Design review: a minibinder for a Bradyrhizobium helix-turn-helix transcriptional regulator

A phenylalanine sits beside a methionine on one helix of the target, offering a hydrophobic surface near the target's strands. The target is a helix-turn-helix transcriptional regulator from Bradyrhizobium, and the design is a 65-residue minibinder. All structures and binding effects here are computed rather than measured, and may be mistaken.

Target sequence: MTAIAVRESLAVKRSICPGVRPAIGLALPRASIDGLGLGDAFRALFKTDALDAAIVSLTASPRVQAVAAEMFSPPIAGNAAQLLLSAHAAEIVVHALFSERGRIAFDPAADLQRIRLQSVKEQMDADLAYPWSIDELARNAGLSRRSFNQKFQMAYGESAIDYLRGQRLDAARALLIHRRLSVTEAAYRVGYAHPANFATAFRRRFGHSPSRLQ

Starting design: MPFEIKDEEDFEKFKEELKKLEDAVLVMLFLKKDKDKDEVKARVAAFKKENLDDIFKIIYELLKE

A model of the two together, with the target as the first chain:
Amino acid sequence: MTAIAVRESLAVKRSICPGVRPAIGLALPRASIDGLGLGDAFRALFKTDALDAAIVSLTASPRVQAVAAEMFSPPIAGNAAQLLLSAHAAEIVVHALFSERGRIAFDPAADLQRIRLQSVKEQMDADLAYPWSIDELARNAGLSRRSFNQKFQMAYGESAIDYLRGQRLDAARALLIHRRLSVTEAAYRVGYAHPANFATAFRRRFGHSPSRLQ
Amino acid sequence: MPFEIKDEEDFEKFKEELKKLEDAVLVMLFLKKDKDKDEVKARVAAFKKENLDDIFKIIYELLKE
Repeated sequence: MTAIAVRESLAVKRSICPGVRPAIGLALPRASIDGLGLGDAFRALFKTDALDAAIVSLTASPRVQAVAAEMFSPPIAGNAAQLLLSAHAAEIVVHALFSERGRIAFDPAADLQRIRLQSVKEQMDADLAYPWSIDELARNAGLSRRSFNQKFQMAYGESAIDYLRGQRLDAARALLIHRRLSVTEAAYRVGYAHPANFATAFRRRFGHSPSRLQ
Repeated sequence: MPFEIKDEEDFEKFKEELKKLEDAVLVMLFLKKDKDKDEVKARVAAFKKENLDDIFKIIYELLKE
């Protein structure tokens, strides 16, 4: 009964949210990892980091691909399917820890860093008016302030603060054109505490004062 | 315990189950569709409970790749 209900729910949800890719997550409690004597293997796989969390990308071997295909489309149902899924999970963990492919091609720290930097950039885009600080952005990316500034500039061609400033000014310009807000209202809406500073930055970016768009 | 994630509601259930753990290793398998083939990407994460919100953000981004 429970397995059937979960299956029916998953089928309906697939049709409802087509943008989310199918995935299988395998959670192994730390006590189980230590009890199996695998703690050192996991620490070696995760060569970092400052966050007490890491994600490592591995290229799937043909065996890993075959096992994963069965996990996504199991050939049996019921309690036997659950047991088979657990056996496949154990096999995947072994391949993740001891596969030679993991050693060959990939810098796991760089992949995680890229994902975290993109997430921070999207956080700023989602709430431009929030008083973001470098310390907060760096913390969200799992980096020191110096490392965050350096790596954000390398990834996006400008500092995070310059990026935020540009996004705020672009959004304010759109508000002035499309929403008929006053200059002061637009400045506050995009996170400027002082409309005079907004006007100076706006002129620097667009070549004219924001009042010209009213 | 294996978790199948097919939509955002499954992701919310997955998050609730992970919140019950103190420290864990998470192995994520993703299907990446290519024009001519399906390819599975495997990602392995270790986390502590206090960093779980950061892990959720990263997993969500991986689900959208």

At the start, the binder's first two strands make backbone hydrogen bonds within target Arg21 to Arg30, and its third pairs with target Ala54 to Leu58. Binder Leu29 and Leu31 meet that phenylalanine, target Phe72, while the binder's second helix lies against target Leu112, Ile115 and Arg116. Substitutions always refer to the binder, and each candidate is made from and compared with the best design so far.

Candidate 1. For the E39K/A42L variant, binding to the target is predicted to improve. On the third strand, Leu42 keeps alanine's backbone hydrogen bond to target Leu58 and adds packing against target Leu58 and Ala96. Position 39 only grazes target Gln65 with either charge. Better hydrophobic filling is the likelier explanation, though neither substitution is tested alone. Both are carried forward.

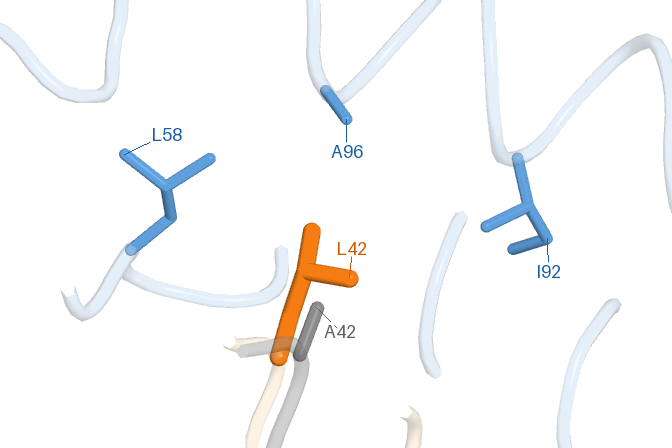
A42L, with the old side chain gray, the new one orange, and target Leu58, Ile92 and Ala96 blue. Each close-up shows one of several predicted models, with close polar atoms joined by dashes; some don't hold up in repeat predictions, and the text doesn't count them.

Candidate 2. Variant L42V/I58V has lower predicted affinity than the best design so far. Val42 still touches target Leu58 but no longer reaches Ala96, while Val58, on the binder's second helix, keeps isoleucine's partners. Binder Leu29 also loses target Phe72. Valine may be too short for position 42, as alanine seems to be.

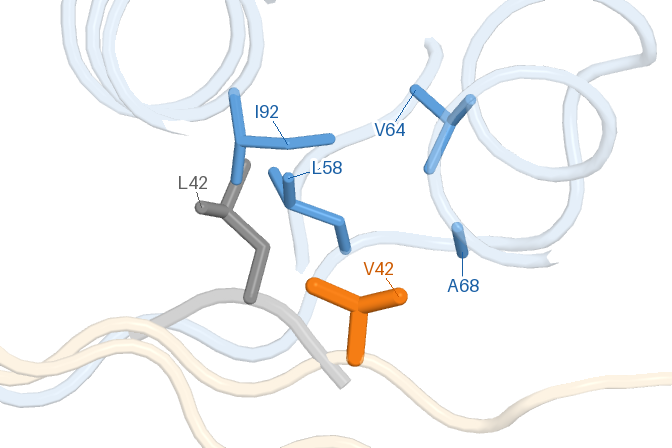
L42V, old binder overlaid on the new pose, with target Leu58, Val64, Ala68 and Ile92.

Candidate 3. In the models, D54E/E65D appears to be neutral for binding. Glu54, on the second helix, preserves aspartate's salt bridge to target Arg116. At the binder's C-terminus, Asp65 gives up a hydrogen bond to target Arg21 and a salt bridge to target Arg114, which suggests that these terminal contacts contribute little. Neither substitution is kept.

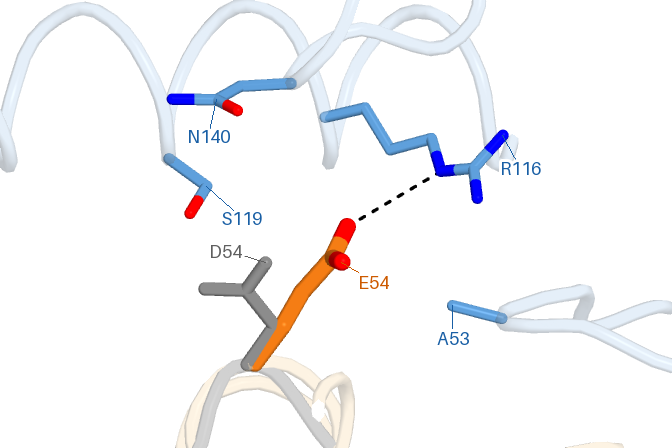
D54E, old binder overlaid on the new pose, with target Ala53, Arg116 and Ser119.

Candidate 4. For the D23N/M28G variant, predicted affinity declines. On the second strand, Asn23 keeps aspartate's contacts with target Arg30, and Gly28, like methionine, only skims target Ile24 and Gly25. These contacts do not explain the decline, but the binder shifts and its second helix loses some packing. Glycine's flexibility may unsettle the strand.

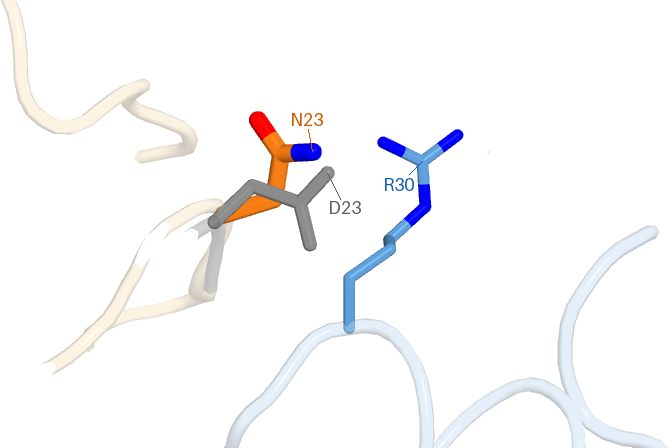
D23N beside target Arg30.

Candidate 5. For the V40H/A45R variant, binding is expected to deteriorate. On the third strand, Val40 makes a backbone hydrogen bond to target Gln65 and rests on target Ala68, whereas histidine only leans against Gln65. Arg45 touches target Ile55 just as alanine does. Binder Leu29 loses target Phe72, so the larger, more polar histidine may disturb this hydrophobic patch.

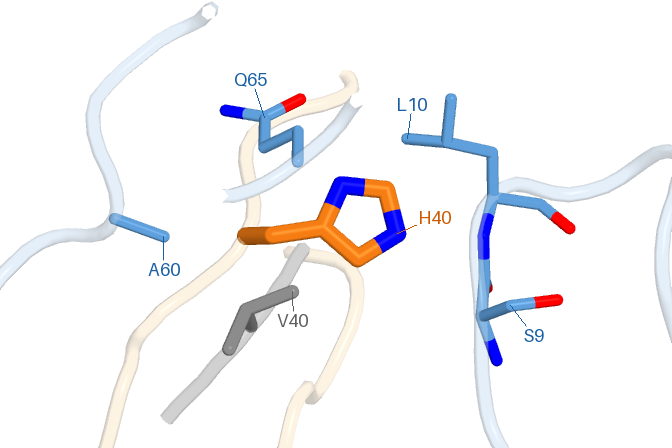
V40H, old binder overlaid on the new pose, with target Ser9, Leu10, Ala60 and Gln65.

Candidate 6. Variant A46V/L62I has lower computed affinity than the best design so far. Val46 retains the third strand's backbone bond to target Ala54 and its contact with target Phe46, but loses target Leu51. On the second helix, Ile62 gives up leucine's contact with target Ile115. Both new side chains branch close to the backbone, so shape may be the problem.

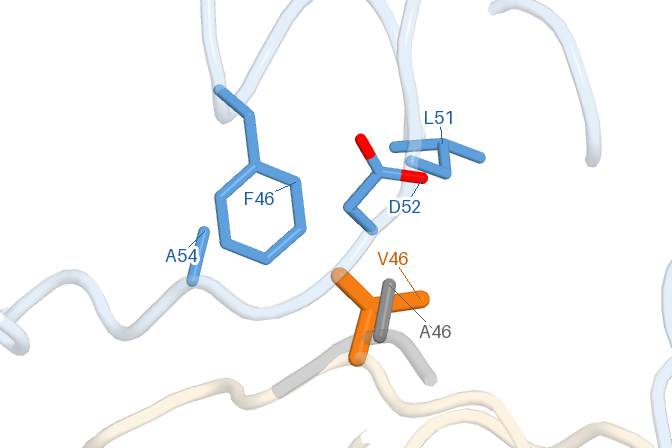
A46V among target Phe46, Leu51, Asp52 and Ala54.

Candidate 7. As modelled, L31I/K33H appears to compromise binding. On the second strand, Leu31 lies against both target Pro22 and Phe72. Isoleucine keeps the backbone bond to Pro22 but packs only against Phe72. His33 loses lysine's faint contact with target Arg21. Leucine's shape plausibly spans the two rings better.

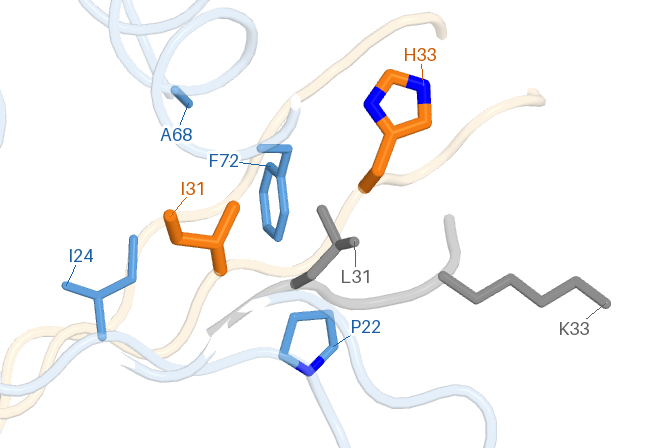
L31I and K33H, old binder overlaid on the new pose, with target Pro22, Ile24 and Phe72.

Candidate 8. For the M28W/E65Q variant, modelled affinity falls. Trp28 gains packing against target Ala23, but the binder moves and its Leu29 loses target Ile24. Uncharged Gln65 keeps the hydrogen bond to target Arg21 but not the salt bridge to Arg114. Candidate 3 loses that bridge without evident cost, which casts suspicion on the bulky tryptophan.

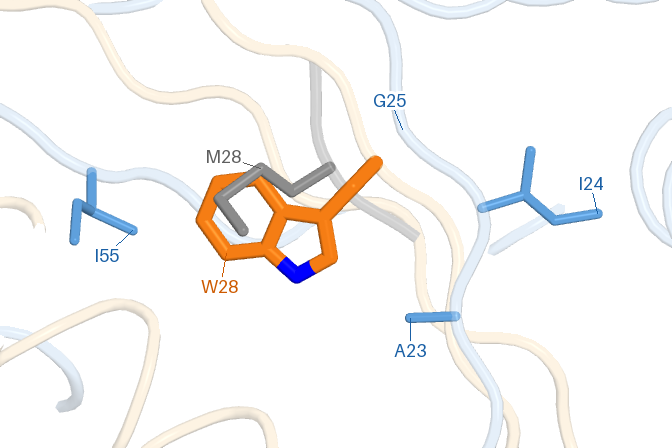
M28W with target Ala23, Ile24, Gly25 and Ile55.

Candidate 9. For the L29F/L31V variant, binding is predicted to weaken. Phe29 retains leucine's contacts with target Ile24, Met71 and Ile92 but loses Phe72. Val31 still reaches target Phe72, yet loses both its packing and its backbone bond with target Pro22. The patch seems to fit two leucines better than one larger and one smaller residue.

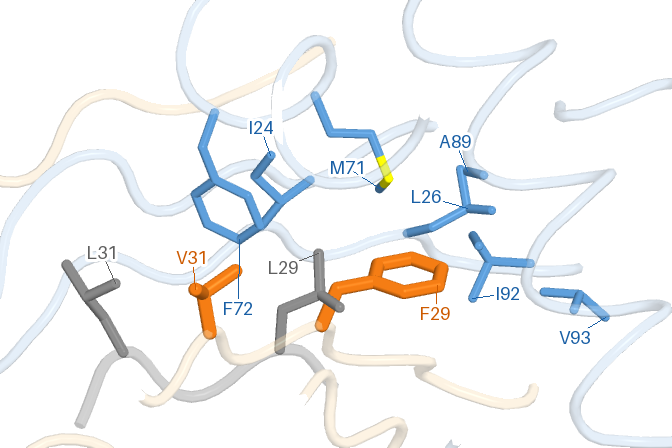
L29F and L31V with target Ile24, Met71, Phe72 and Ile92.

Candidate 10. Variant M1D/K48H shows lower predicted affinity than the best design so far. At the binder's N-terminus, Asp1 loses methionine's backbone bond to target Ala27. On the third strand, His48 forfeits lysine's salt bridge to target Asp52, as one would expect of a shorter, mostly neutral side chain. Either loss could be responsible.

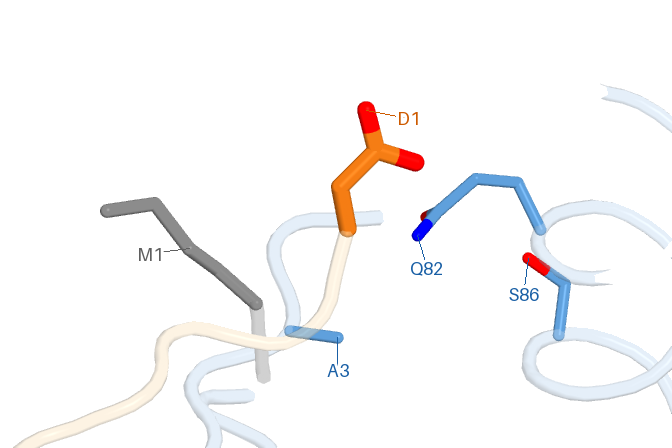
M1D, old binder overlaid on the new pose, with target Ala3, Gln82 and Ser86.

Candidate 11. In the models, M28W/K48F appears to compromise binding severely. Trp28 presses against target Val12, Ile24 and Gly25, while Phe48 trades the salt bridge with target Asp52 for contact with target Arg30. The binder is displaced, its Leu29 leaving target Phe72 and its Leu31 no longer packing against target Pro22. The new aromatic contacts apparently cannot replace the original fit.

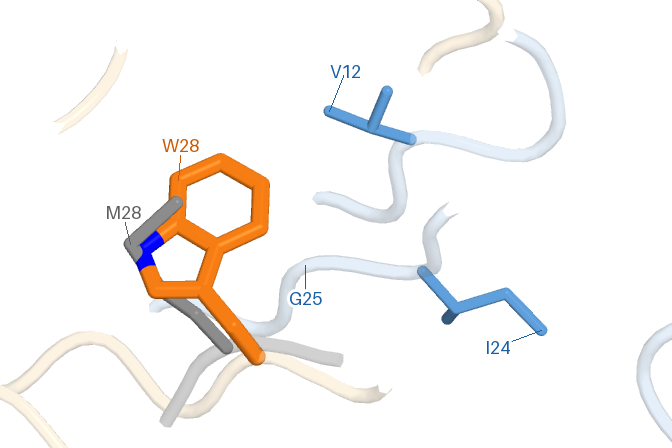
M28W with target Val12, Ile24 and Gly25.

Candidate 12. For the F30L/L42K variant, predicted affinity drops sharply. Lys42 loses leucine's backbone bond to target Leu58 and its packing with Leu58 and Ala96. As the binder repositions, residue 30 on its second strand moves from target Ala23 to Ser57, and its Leu29 leaves target Ile24, Met71 and Phe72. A charge at hydrophobic position 42 is a likely cause, though F30L may contribute.

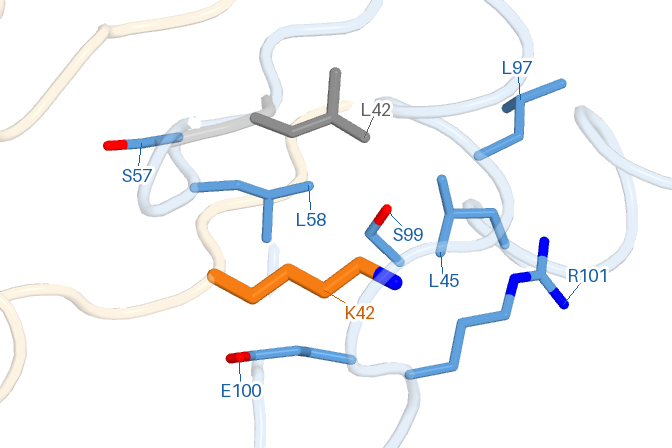
L42K, old binder overlaid on the new pose, with target Leu45, Ser57, Leu58 and Glu100.

Candidate 13. For the F3Q/E4I variant, binding is expected to improve. On the first strand, Glu4 hardly reaches the target, whereas Ile4 settles against target Ile24. Gln3 makes only light contacts here, without phenylalanine's packing and backbone bond at target Gly25, and binder Pro2 gains target Ala89. Hydrophobic contact at position 4 may outweigh the losses. Both substitutions are carried forward.

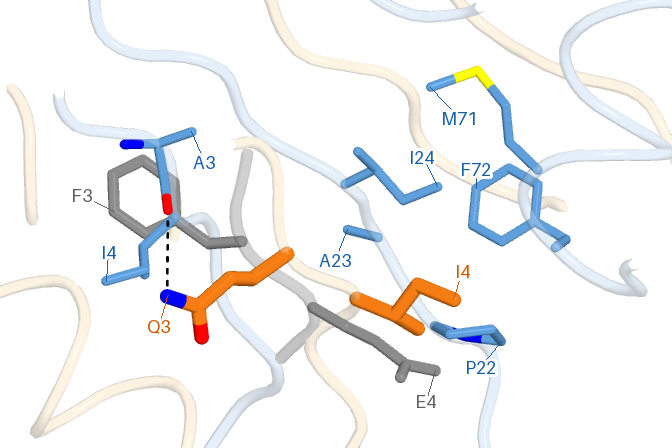
F3Q and E4I, old binder overlaid on the new pose, with target Ala23, Ile24, Met71 and Phe72.

Candidate 14. Variant I5E/D10A has far lower computed affinity than the best design so far. Ile5 ties the first strand to target Ala23 through a backbone bond and packing, while Glu5 holds no stable contact. Position 10, on the first helix, is peripheral before and after. The binder shifts and its Pro2 loses target Leu26, Leu85 and Ala89, suggesting that the new charge dislodges the strand.

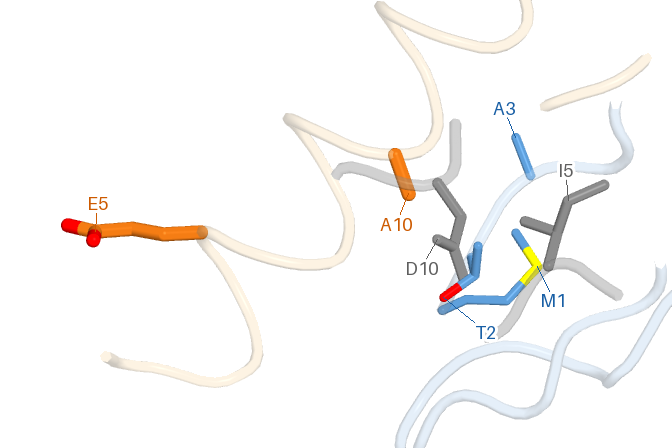
I5E and D10A, old binder overlaid on the new pose, with target Met1, Thr2 and Ala3.

Candidate 15. As modelled, Q3Y/F30Y appears to impair binding. Tyr3 makes a backbone bond to target Gly25, but Tyr30 loses phenylalanine's packing against target Ala23, and binder Val40 loses its hydrogen bond to target Gln65. The added hydroxyl may suit position 30 poorly, although mixed gains and losses leave the cause unclear.

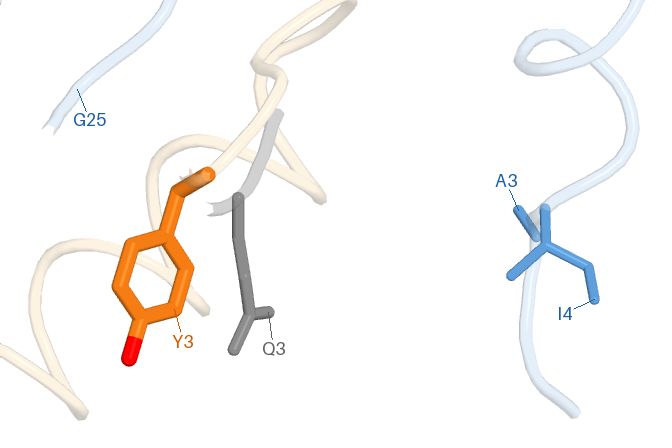
Q3Y with target Ala3, Ile4 and Gly25.

Candidate 16. For the V25Y/K57E variant, predicted affinity improves. On the second strand, Tyr25 keeps valine's backbone bond to target Leu28 and its contacts with Ile33 and Phe42, and its larger ring also reaches target Arg30 and Phe46. On the second helix, Glu57 hydrogen-bonds to target Ser119, which lysine merely brushes. Either change could help, and both are carried forward.

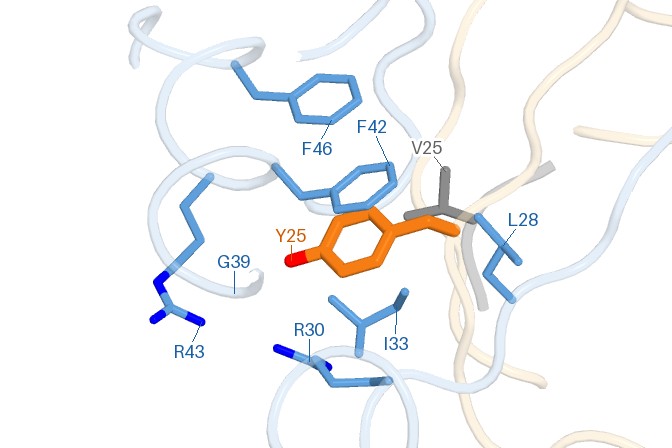
V25Y with target Leu28, Arg30, Ile33, Phe42 and Phe46.

Candidate 17. For the Y25V/M28L variant, binding is predicted to deteriorate greatly. Val25 keeps the hydrophobic partners but loses target Arg30, and Leu28 loosens methionine's contact with target Gly25. The binder moves, pulling its Leu29 off target Ala68, Met71 and Phe72. This is consistent with a benefit from tyrosine, but every candidate replacing Met28 shifts, so the reversion cannot take all the blame.

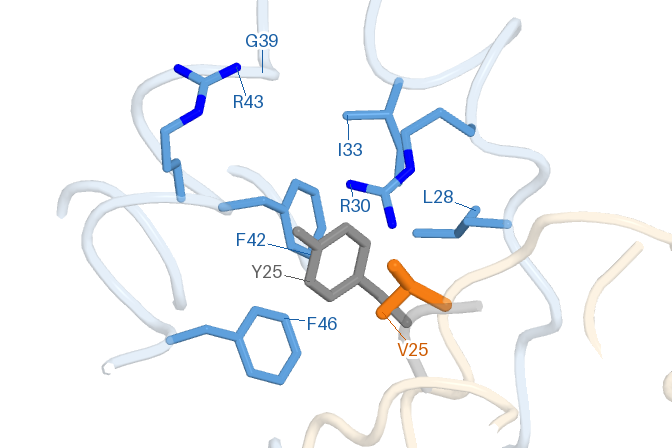
Y25V with target Arg30, Ile33, Phe42 and Phe46.

Candidate 18. Variant V40K/F47R has much lower predicted affinity than the best design so far. Lys40 gains a backbone bond to target Ala60 but abandons valine's packing with target Ala68 and Phe72. Position 47, on the same strand, stays marginal near target Asp52. The binder shifts and its Leu29 also loses target Phe72. As with histidine, a polar residue at 40 seems ill suited to this patch.

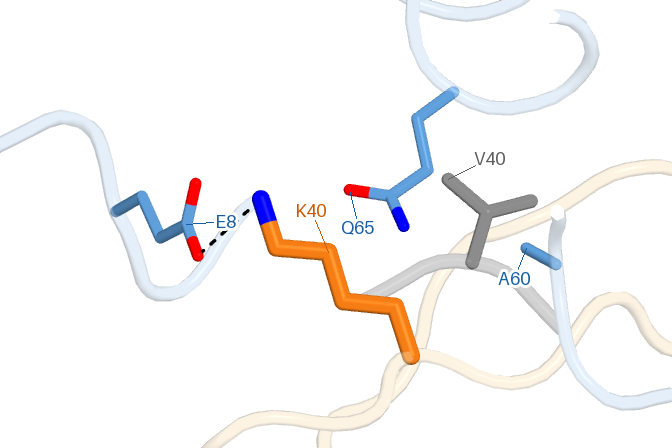
V40K, old binder overlaid on the new pose, with target Glu8, Ala60 and Gln65.

The best design overall is candidate 16, which carries F3Q, E4I, V25Y, E39K, A42L and K57E. It is predicted to bind far better than the starting design, and its interface is modelled with confidence.

Final design: MPQIIKDEEDFEKFKEELKKLEDAYLVMLFLKKDKDKDKVKLRVAAFKKENLDDIFEIIYELLKE

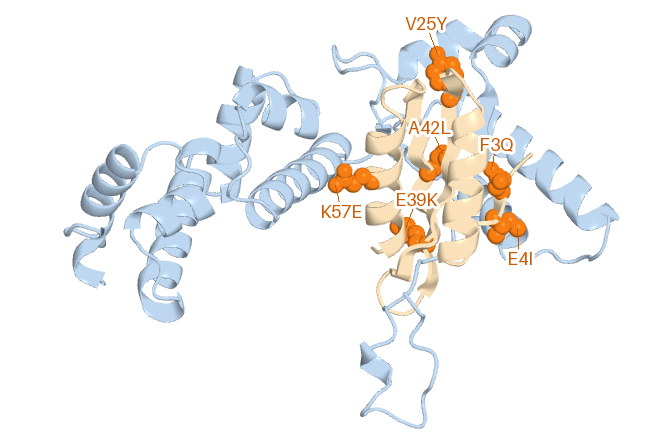
The final complex, with the target pale blue, the binder pale orange, and side chains that differ from the start as orange spheres.

The predictions favor a binder whose three strands pair with the target's backbone and carry closely fitting hydrophobic side chains. Around target Phe72, they favor leucines at binder positions 29 and 31 and a small nonpolar valine at 40. Many of the poorer candidates lose the contact between binder Leu29 and target Phe72. Elsewhere, they favor leucine at 42 to reach target Leu58 and Ala96, isoleucines at 4 and 5 against target Ile24 and Ala23, and tyrosine at 25 to span target Arg30, Ile33, Phe42 and Phe46. Binder Met28, Phe30, Ala46 and Lys48 look worth keeping, as do acidic residues at 54 and 57 facing target Arg116 and Ser119.

Because the substitutions come in pairs, each positional preference is an inference. With that caution, the predictions argue against charge at binder positions 5, 40 and 42, against glycine, tryptophan or leucine at 28, and against assuming that valine or isoleucine can stand in for a well-fitted leucine.